Designing an antibody against a bacterial cytochrome c

A tryptophan sits on one of the target's helices, with glutamates and leucines as neighbors, so a binder here meets both oily surface and negative charge. The target is a cytochrome c from a gammaproteobacterium, and the binder is an antibody Fv. Structures and outcomes alike come from computation, so every effect on binding is a prediction.

Target sequence: MRREIRYICLGLFLPLSMNGSVQAETDTAAELQDHRQLVEMPAKTRALMRADMQDHLAALTTIFALLADDQYEKAGEVAEQRMGKSTMGKHRESGVPPGRYMPLAMRELGWGMHESASELAEVAKQGDVNKTYTALQKLTAGCVGCHMAYRTR

Starting design: VH: EVQLVESGGGLVQPGGSLRLSCAASGFTRSGRLSHWVRQAPGKGLEWVASINTFSDDTSYADSVKGRFTISADTSKNTAYLQMNSLRAEDTAVYYCARYLFNLLSSGTPDSRWYWGQGTLVTVSS VL: DIQMTQSPSSLSASVGDRVTITCRASQSISDDLAWYQQKPGSAPSLLIYSASNLASGVPSRFSGSRSGTDFTLTISSLQPEDFATYYCQQSNDEDRMTFGQGTKVEIK

Co-folded model of the target and the binder:
């Protein structure tokens, strides 16, 4: 059961197929042109990436909930455990680690994101709301940078 | 305006040493990746060494392993190439190349390689 | 190590000609290929980054394209100031740059 989102209301585009009988999608995609760089990777790698992206979004939700409850140190622990430098290379043994297929600028964003998550973990221990929001902004800017620049299909 | 300035080149006898510096200015983001690239007279570009300050990894071309050492001082935005046991075949213009990454306020990445002007190293008796 | 095979090693062309230079990578490098122009006595100058993006200040007669591991630099209408040596460079491997052998373009 496949659901393709082909028109403006959802803003999603499918990659063009060279076995093209997708002229209708091609015409629609040209009108809604997606300027993000396509990053070609195996289907298993895309699945690993999607799982990581979903987990990162869930981690951010948890961090915000803990901060809203004044549990700053726990929010920092979640940031490190789910997004910090300690999570680098968790797919190394998969045979298709995502970094192998990424352009350098995308990997640079990843390095920055993991560093920012570890920085948030340390800053949050201080309990200062302004410093914690500054660290969160830096972390989420990395997320935005990658999602604004790259697509996998 | 981003500028990379190499210094430390000169004339040296075989077996001698030189230390090259590459100072960066005019950018708003740190550069984690620095490379040295050389070009002998009339030849193409040859990669020499790299440092990644995120991972602290260094790498060297086979022709310079054991003789050259790349390093960086991130607080000064400067990369260095210590060249020991110099040989005539090390004669070249040495360029610093740095990958400078900037994340715009929109969240859009903006990155590219920057090169210095080159510094000439001449190894001759 | 990622090897970059650039061709041709040299070419001669007239002002107004369309010129193509190719590079092939020995393995996938995503879009991490740059094209540089180098004039005698100068450092390399960036023309194209990320395979197809024109660098700031570079004339629109320059373009880059990718098909798998094959990359092409095109000059649509050669000008006298385009006399130079051109290099492709991969930087997908953050630990090691590799360059094509260079293409010397001579204007007749």
């Amino acid at each position: 059961m496949r659901r393709e989102i082909r028109y403006i209301c959802l803003g999603l585009f499918l990659p063009l197929s060279m076995n093209g009988s997708v002229q209708a999608e091609t015409d629609t995609a040209a009108e809604l042109q997606d300027h993000r760089q396509l990053v070609e990777m195996p289907a298993k790698t895309r699945a690993l990436m999607r799982a990581d992206m979903q987990d990162h979004l869930a981690a951010l939700t948890t961090i915000f909930a803990l901060l809203a409850d004044d549990q700053y140190e726990k929010a920092g622990e979640v940031a490190e455990q789910r997004m910090g430098k300690s999570t680098m290379g968790k797919h190394r043994e998969s045979g298709v680690p995502p970094g192998r297929y990424m352009p350098l600028a995308m990997r640079e964003l990843g390095w920055g994101m993991h560093e920012s998550a570890s920085e948030l973990a340390e800053v949050a221990k201080q309990g200062d709301v302004n410093k914690t929001y500054t660290a969160l902004q830096k972390l989420t800017a990395g997320c935005v940078g990658c999602h604004m620049a790259y697509r996998t299909r | 305006e981003v500028q990379l300035v190499e210094s430390g080149g000169g004339l040296v006898q075989p077996g001698g040493s030189l230390r090259l510096s590459c100072a960066a200015s005019g950018f708003t983001r740190s550069g984690r990746l620095s490379h040295w690239v050389r070009q002998a007279p009339g030849k193409g570009l040859e990669w020499v060494a790299s440092i990644n300050t995120f991972s602290d990894d260094t790498s060297y071309a086979d022709s310079v392993k054991g003789r050259f050492t790349i390093s960086a001082d991130t607080s000064k935005n400067t990369a260095y190439l210590q060249m020991n046991s110099l040989r005539a075949e090390d004669t070249a213009v040495y360029y610093c190349a740095r990958y400078l990454f900037n994340l715009l306020s929109s969240g859009t990445p903006d990155s590219r390689w920057y090169w210095g002007q080159g510094t000439l190293v001449t190894v001759s008796s | 190590d990622i090897q970059m095979t650039q061709s041709p090693s040299s070419l001669s062309a007239s002002v107004g000609d369309r010129v193509t230079i190719t590079c092939r990578a020995s393995q996938s490098i995503s879009d991490d290929l740059a094209w540089y122009q180098q004039k005698p006595g100068s450092a390399p100058s960036l023309l194209i980054y990320s395979a197809s993006n024109l660098a700031s200040g570079v004339p629109s007669r320059f373009s880059g394209s990718r098909s798998g591991t094959d990359f092409t630099l095109t000059i649509s209408s050669l000008q006298p100031e385009d006399f130079a040596t051109y290099y492709c460079q991969q930087s997908n491997d953050e630990d090691r740059m590799t360059f094509g052998q260079g293409t010397k373009v001579e204007i007749k």

Numbering runs sequentially along each chain. Binder residues are labeled heavy or light, and all others belong to the target. Each step tests a variant against the incumbent, the best design so far.

Step 1 makes the replacement light S91L, in CDR-L3, and predicted affinity is lower. The serine only grazes L104, and the larger leucine does no more. Elsewhere, light N92 gains a hydrogen bond to R107, while heavy L103 leaves A141. The added bulk finds no new surface, and the serine stays.

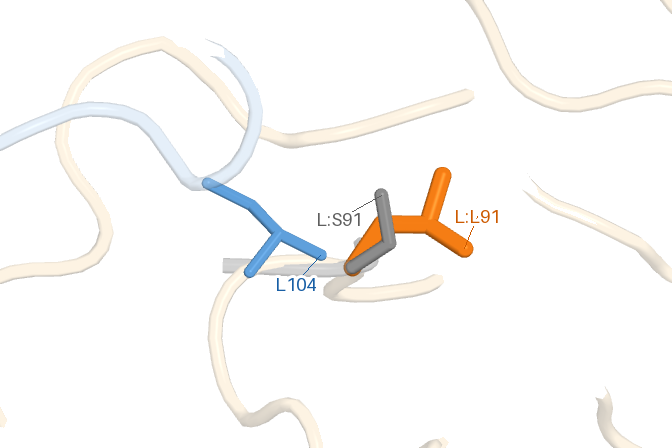
Light S91L beside target L104, with the old side chain in gray, the new one in orange and the target in blue. Each close-up shows one of several predicted models, with close polar atoms joined by dashes; some don't hold up in repeat predictions, and the text doesn't count them.

In step 2, heavy L103M in CDR-H3 leaves predicted binding essentially unchanged. Leucine rests against A141, whereas the more flexible methionine makes no lasting contact, which suggests that this small contact is worth little. The incumbent stands.

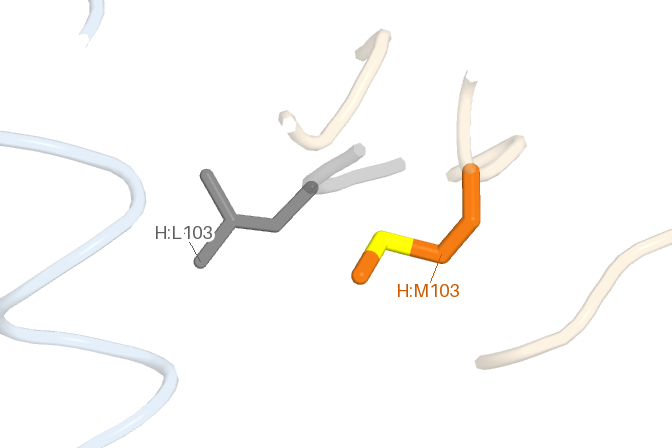
Heavy L103M, with the old binder laid onto the new pose and no target residue near enough to draw.

With heavy P109Y, also in CDR-H3, step 3 is expected to give a stronger binder. Proline lies against L109, G145 and A149. Tyrosine gives up G145 but keeps the other two, reaches A105 and Y150, and hydrogen-bonds to Y150. The backbone of heavy S105 also gains a hydrogen bond to Q137. A broad ring probably covers this mostly nonpolar patch better than proline can. The variant becomes the incumbent.

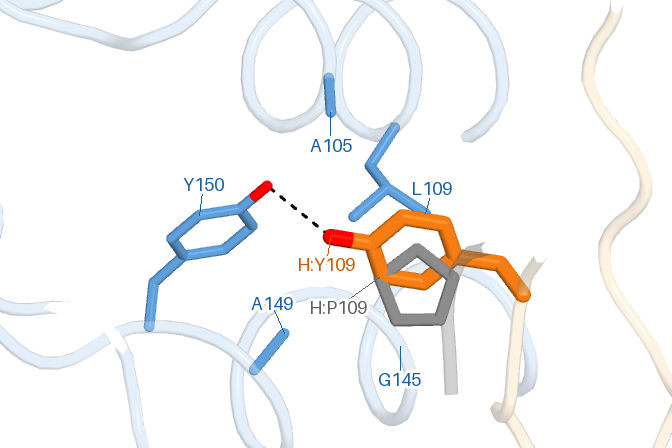
Heavy P109Y with target A105, L109, G145, A149 and Y150.

Step 4 combines heavy N52G in CDR-H2 with heavy S106G in CDR-H3, and the design is far less likely to bind, by the model. The original residues only brush W111 and V144, respectively, yet the variant cannot be placed on the target with confidence. Lost contacts hardly explain this. Glycine may loosen the loops, but the blame cannot be assigned to either replacement, and both are dropped.

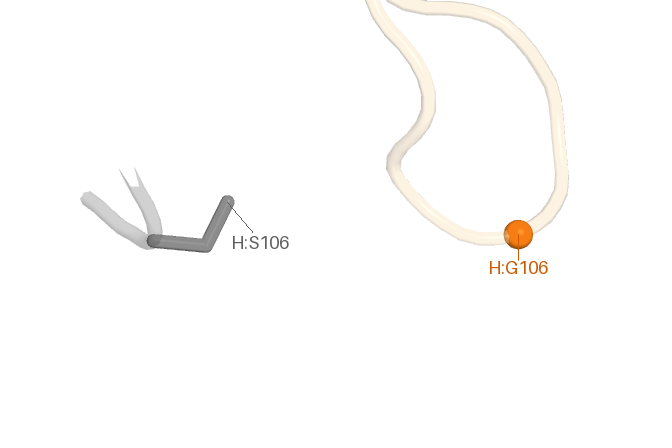
Heavy S106G, with the variant laid onto the earlier design's pose and no target residue near enough to draw.

Step 5 pairs light S30T in CDR-L1 with light N92R in CDR-L3, and predicted binding is reduced. Light 30 trades P103 for Y101. The arginine keeps the asparagine's hydrogen bonds involving M102 and R107, adds others to the backbone of G99 and R100, and lies against R100 and Y101. However, it brings positive charge close to R107, and light D31 loses its hydrogen bond to Q37. Repulsion may outweigh the new bonds, though the pairing leaves the cause open. Neither is kept.

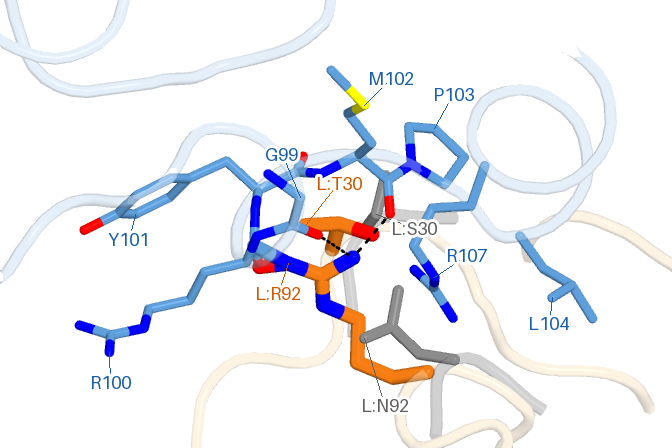
Light N92R and light S30T with target residues G99 through L104 and R107.

Heavy W113I, the CDR-H3 replacement of step 6, is predicted to be very harmful. Tryptophan presses against L104, while isoleucine has no stable contact with the target. The binder shifts, losing its contacts with A141 and Q137. Isoleucine is hydrophobic too, so the ring's size and shape are probably what hold the pose. The tryptophan remains.

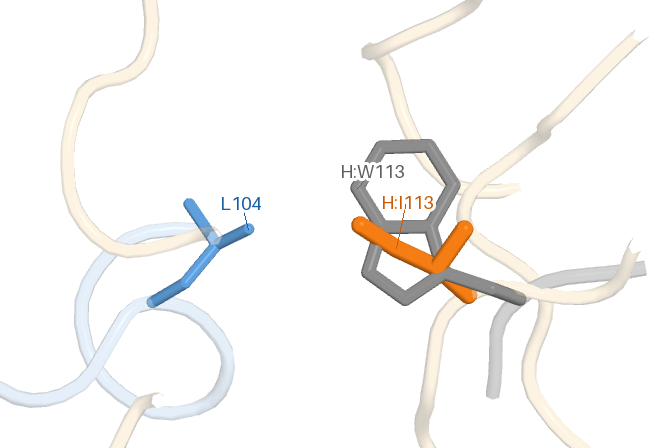
Heavy W113I beside target L104.

In step 7, heavy L33S in CDR-H1 is expected to make a weaker binder. Leucine spans L104 and W111, and the small, polar serine holds neither. Heavy F54 also loses W111, and heavy R32 loses its salt bridge to E108. The leucine seems to support its neighbors as well as covering oily surface, and it is retained.

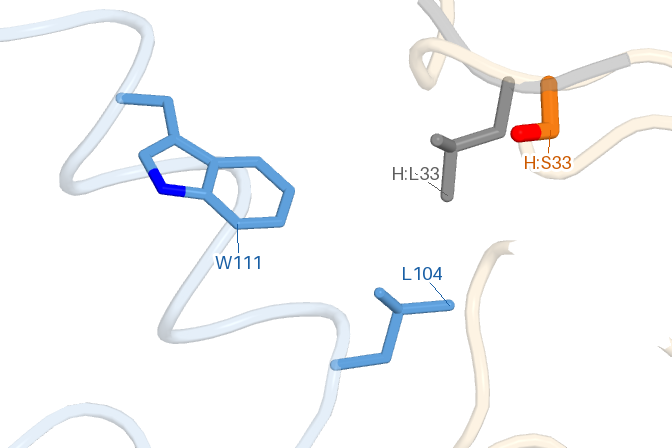
Heavy L33S with target L104 and W111.

Step 8 tests the adjacent position with heavy R32Y, and predicted affinity is much lower. Arginine lies against W111 and forms salt bridges with E108 and E115. The uncharged tyrosine keeps none of this. The pose moves, and heavy F54 comes away from K85 and M88. Heavy R29 picks up a salt bridge to E108, apparently without making up the loss. This acidic stretch seems to need a well-placed positive charge, and the incumbent stands.

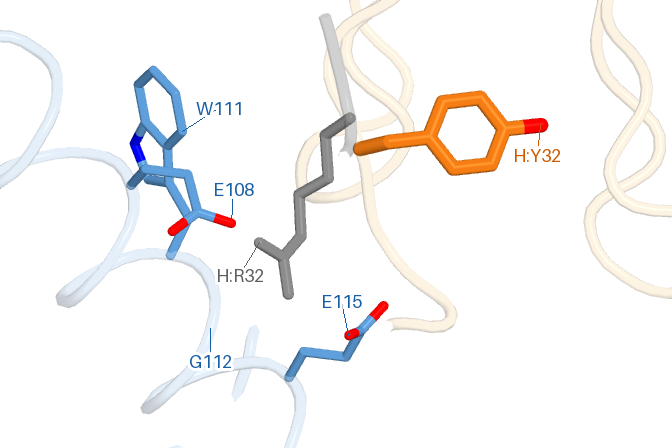
Heavy R32Y with target E108, W111, G112 and E115.

Predicted binding is reduced in step 9 by heavy Y99F, in CDR-H3. Both rings touch L104 and E108, and phenylalanine adds A105, but contacts with A141, Q137 and L109 are lost elsewhere. Only a hydroxyl has been removed, so a polar tip may suit the surroundings of E108, even though the tyrosine shows no hydrogen bond to it. The replacement is discarded.

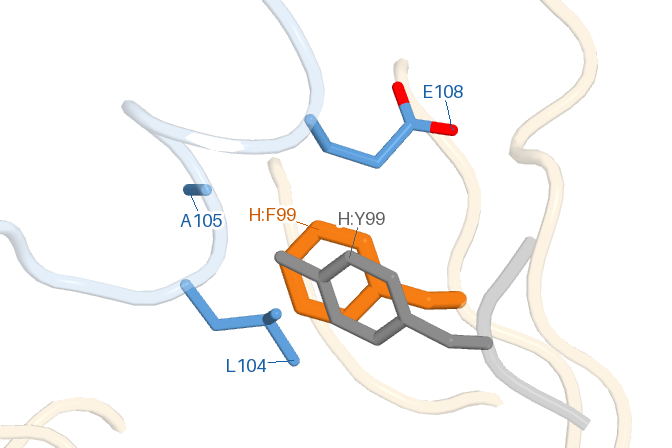
Heavy Y99F with target L104, A105 and E108.

Step 10, heavy Y109L, makes the design less likely to bind, by the model. Tyrosine covers A105, L109, A149 and Y150, with a hydrogen bond to the last, but leucine merely skims L109. Heavy F101 loses L109 as well. Leucine probably lacks the reach and flat face that this patch favors, so it is not adopted.

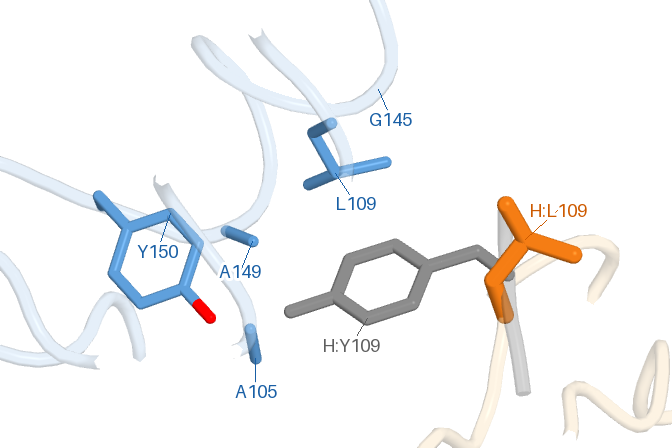
Heavy Y109L with target A105, L109, G145, A149 and Y150.

For heavy Y99R, in step 11, predicted affinity is higher. Arginine preserves the tyrosine's contacts with L104 and E108 and adds a salt bridge to E108. Heavy S111 gains a hydrogen bond to the same glutamate, while heavy R32 lets go of it. The two arginines now take one glutamate each. Together with step 9, this suggests that heavy 99 suits a long side chain with a polar, preferably positive, end. This is the new incumbent.

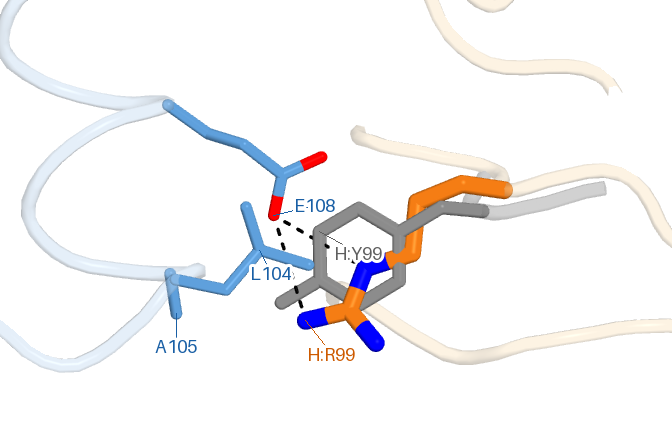
Heavy Y99R with target L104, A105 and E108.

Step 12 joins heavy Y109W with light S30Y, and predicted binding is improved. Tryptophan gives up A149 and the hydrogen bond to Y150 but lies against A105, L109, G145 and Y150. At light 30, serine touches only P103, whereas tyrosine also covers V39, Y101 and M102 and hydrogen-bonds to the backbone of E40 and Y101. Light D31 loses its bond to Q37. The tyrosine's wider footprint is a plausible source of the gain, but neither replacement is tested alone. Both pass into the incumbent.

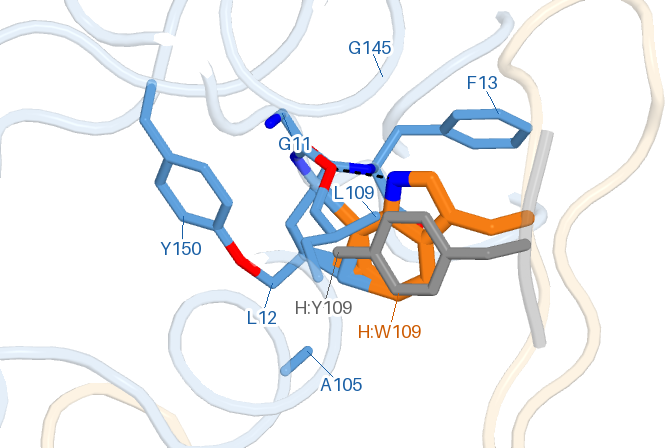
Heavy Y109W with target residues including A105, L109, G145 and Y150.

In step 13, heavy S105K in CDR-H3 is predicted to be harmless, with no clear benefit. Both residues hydrogen-bond to Q137 through their backbone, which probably explains the tolerance. Lysine also leans on Q137, to little apparent effect, and the serine stays.

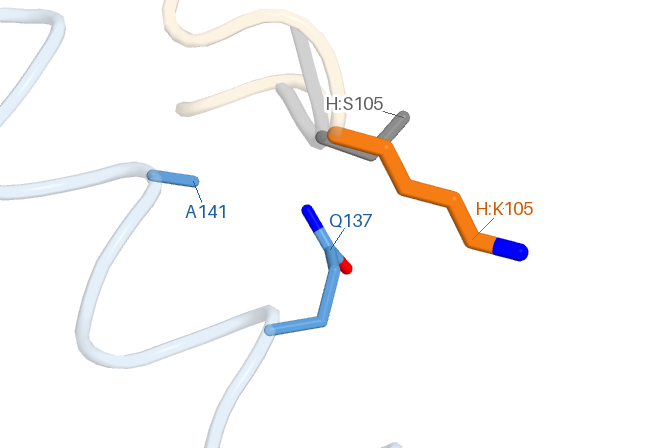
Heavy S105K with target Q137 and A141.

Step 14 makes heavy L103W and light Y30T together, and the result is expected to be a weaker binder. Tryptophan loses the leucine's contact with A141. Threonine keeps only P103, surrendering the tyrosine's other contacts and both hydrogen bonds, and heavy S105 loses Q137. Since losing A141 costs little in step 2, light 30 is the likelier cause, although a bulky tryptophan could do its own damage. Both are set aside.

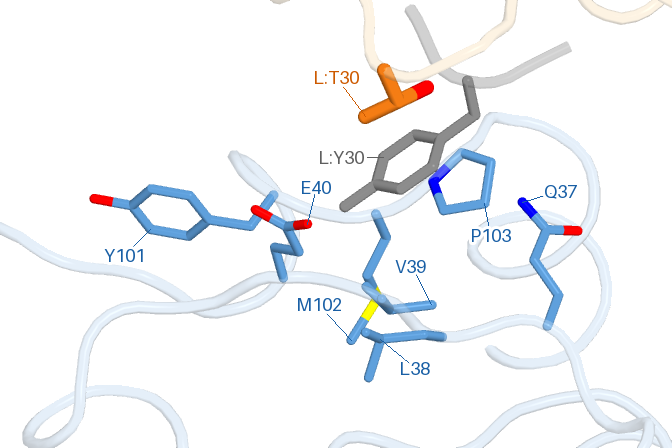
Light Y30T with target residues Q37 through E40 and Y101 through P103.

The best design overall comes from step 12 and differs from the start by heavy Y99R, heavy P109W and light S30Y. Its predicted binding is greatly improved over the start, and its interface is modeled with confidence.

Final design: VH: EVQLVESGGGLVQPGGSLRLSCAASGFTRSGRLSHWVRQAPGKGLEWVASINTFSDDTSYADSVKGRFTISADTSKNTAYLQMNSLRAEDTAVYYCARRLFNLLSSGTWDSRWYWGQGTLVTVSS VL: DIQMTQSPSSLSASVGDRVTITCRASQSIYDDLAWYQQKPGSAPSLLIYSASNLASGVPSRFSGSRSGTDFTLTISSLQPEDFATYYCQQSNDEDRMTFGQGTKVEIK

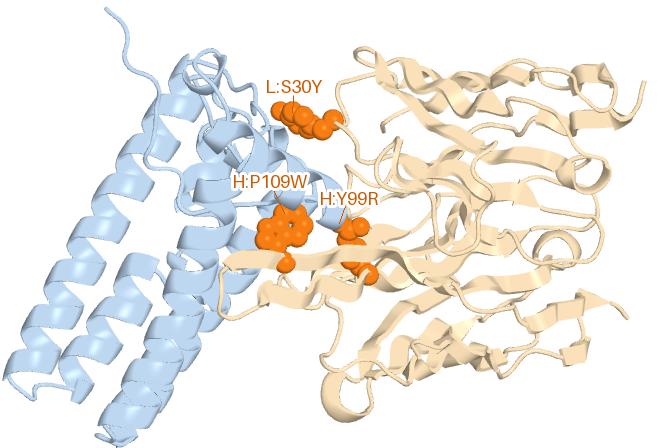
The final complex, with the target in pale blue, the binder in pale orange and the side chains that differ from the start as orange spheres.

For this target, the predictions favor nonpolar cover over L104 and W111, supplied by tryptophan at heavy 113 and leucine at heavy 33. They favor arginines at heavy 32 and heavy 99, facing E115 and E108, and a large aromatic at heavy 109 against L109 and Y150. Tyrosine at light 30 appears to suit the loops around V39 and Y101, on the evidence of paired replacements. Heavy 103 tolerates methionine, and heavy 105 tolerates lysine. The predictions argue against shrinking the hydrophobic anchors, removing the charge at heavy 32, placing a purely nonpolar ring at heavy 99 or putting leucine at light 91. More tentatively, they discourage positive charge beside R107 and glycines at heavy 52 and heavy 106 together.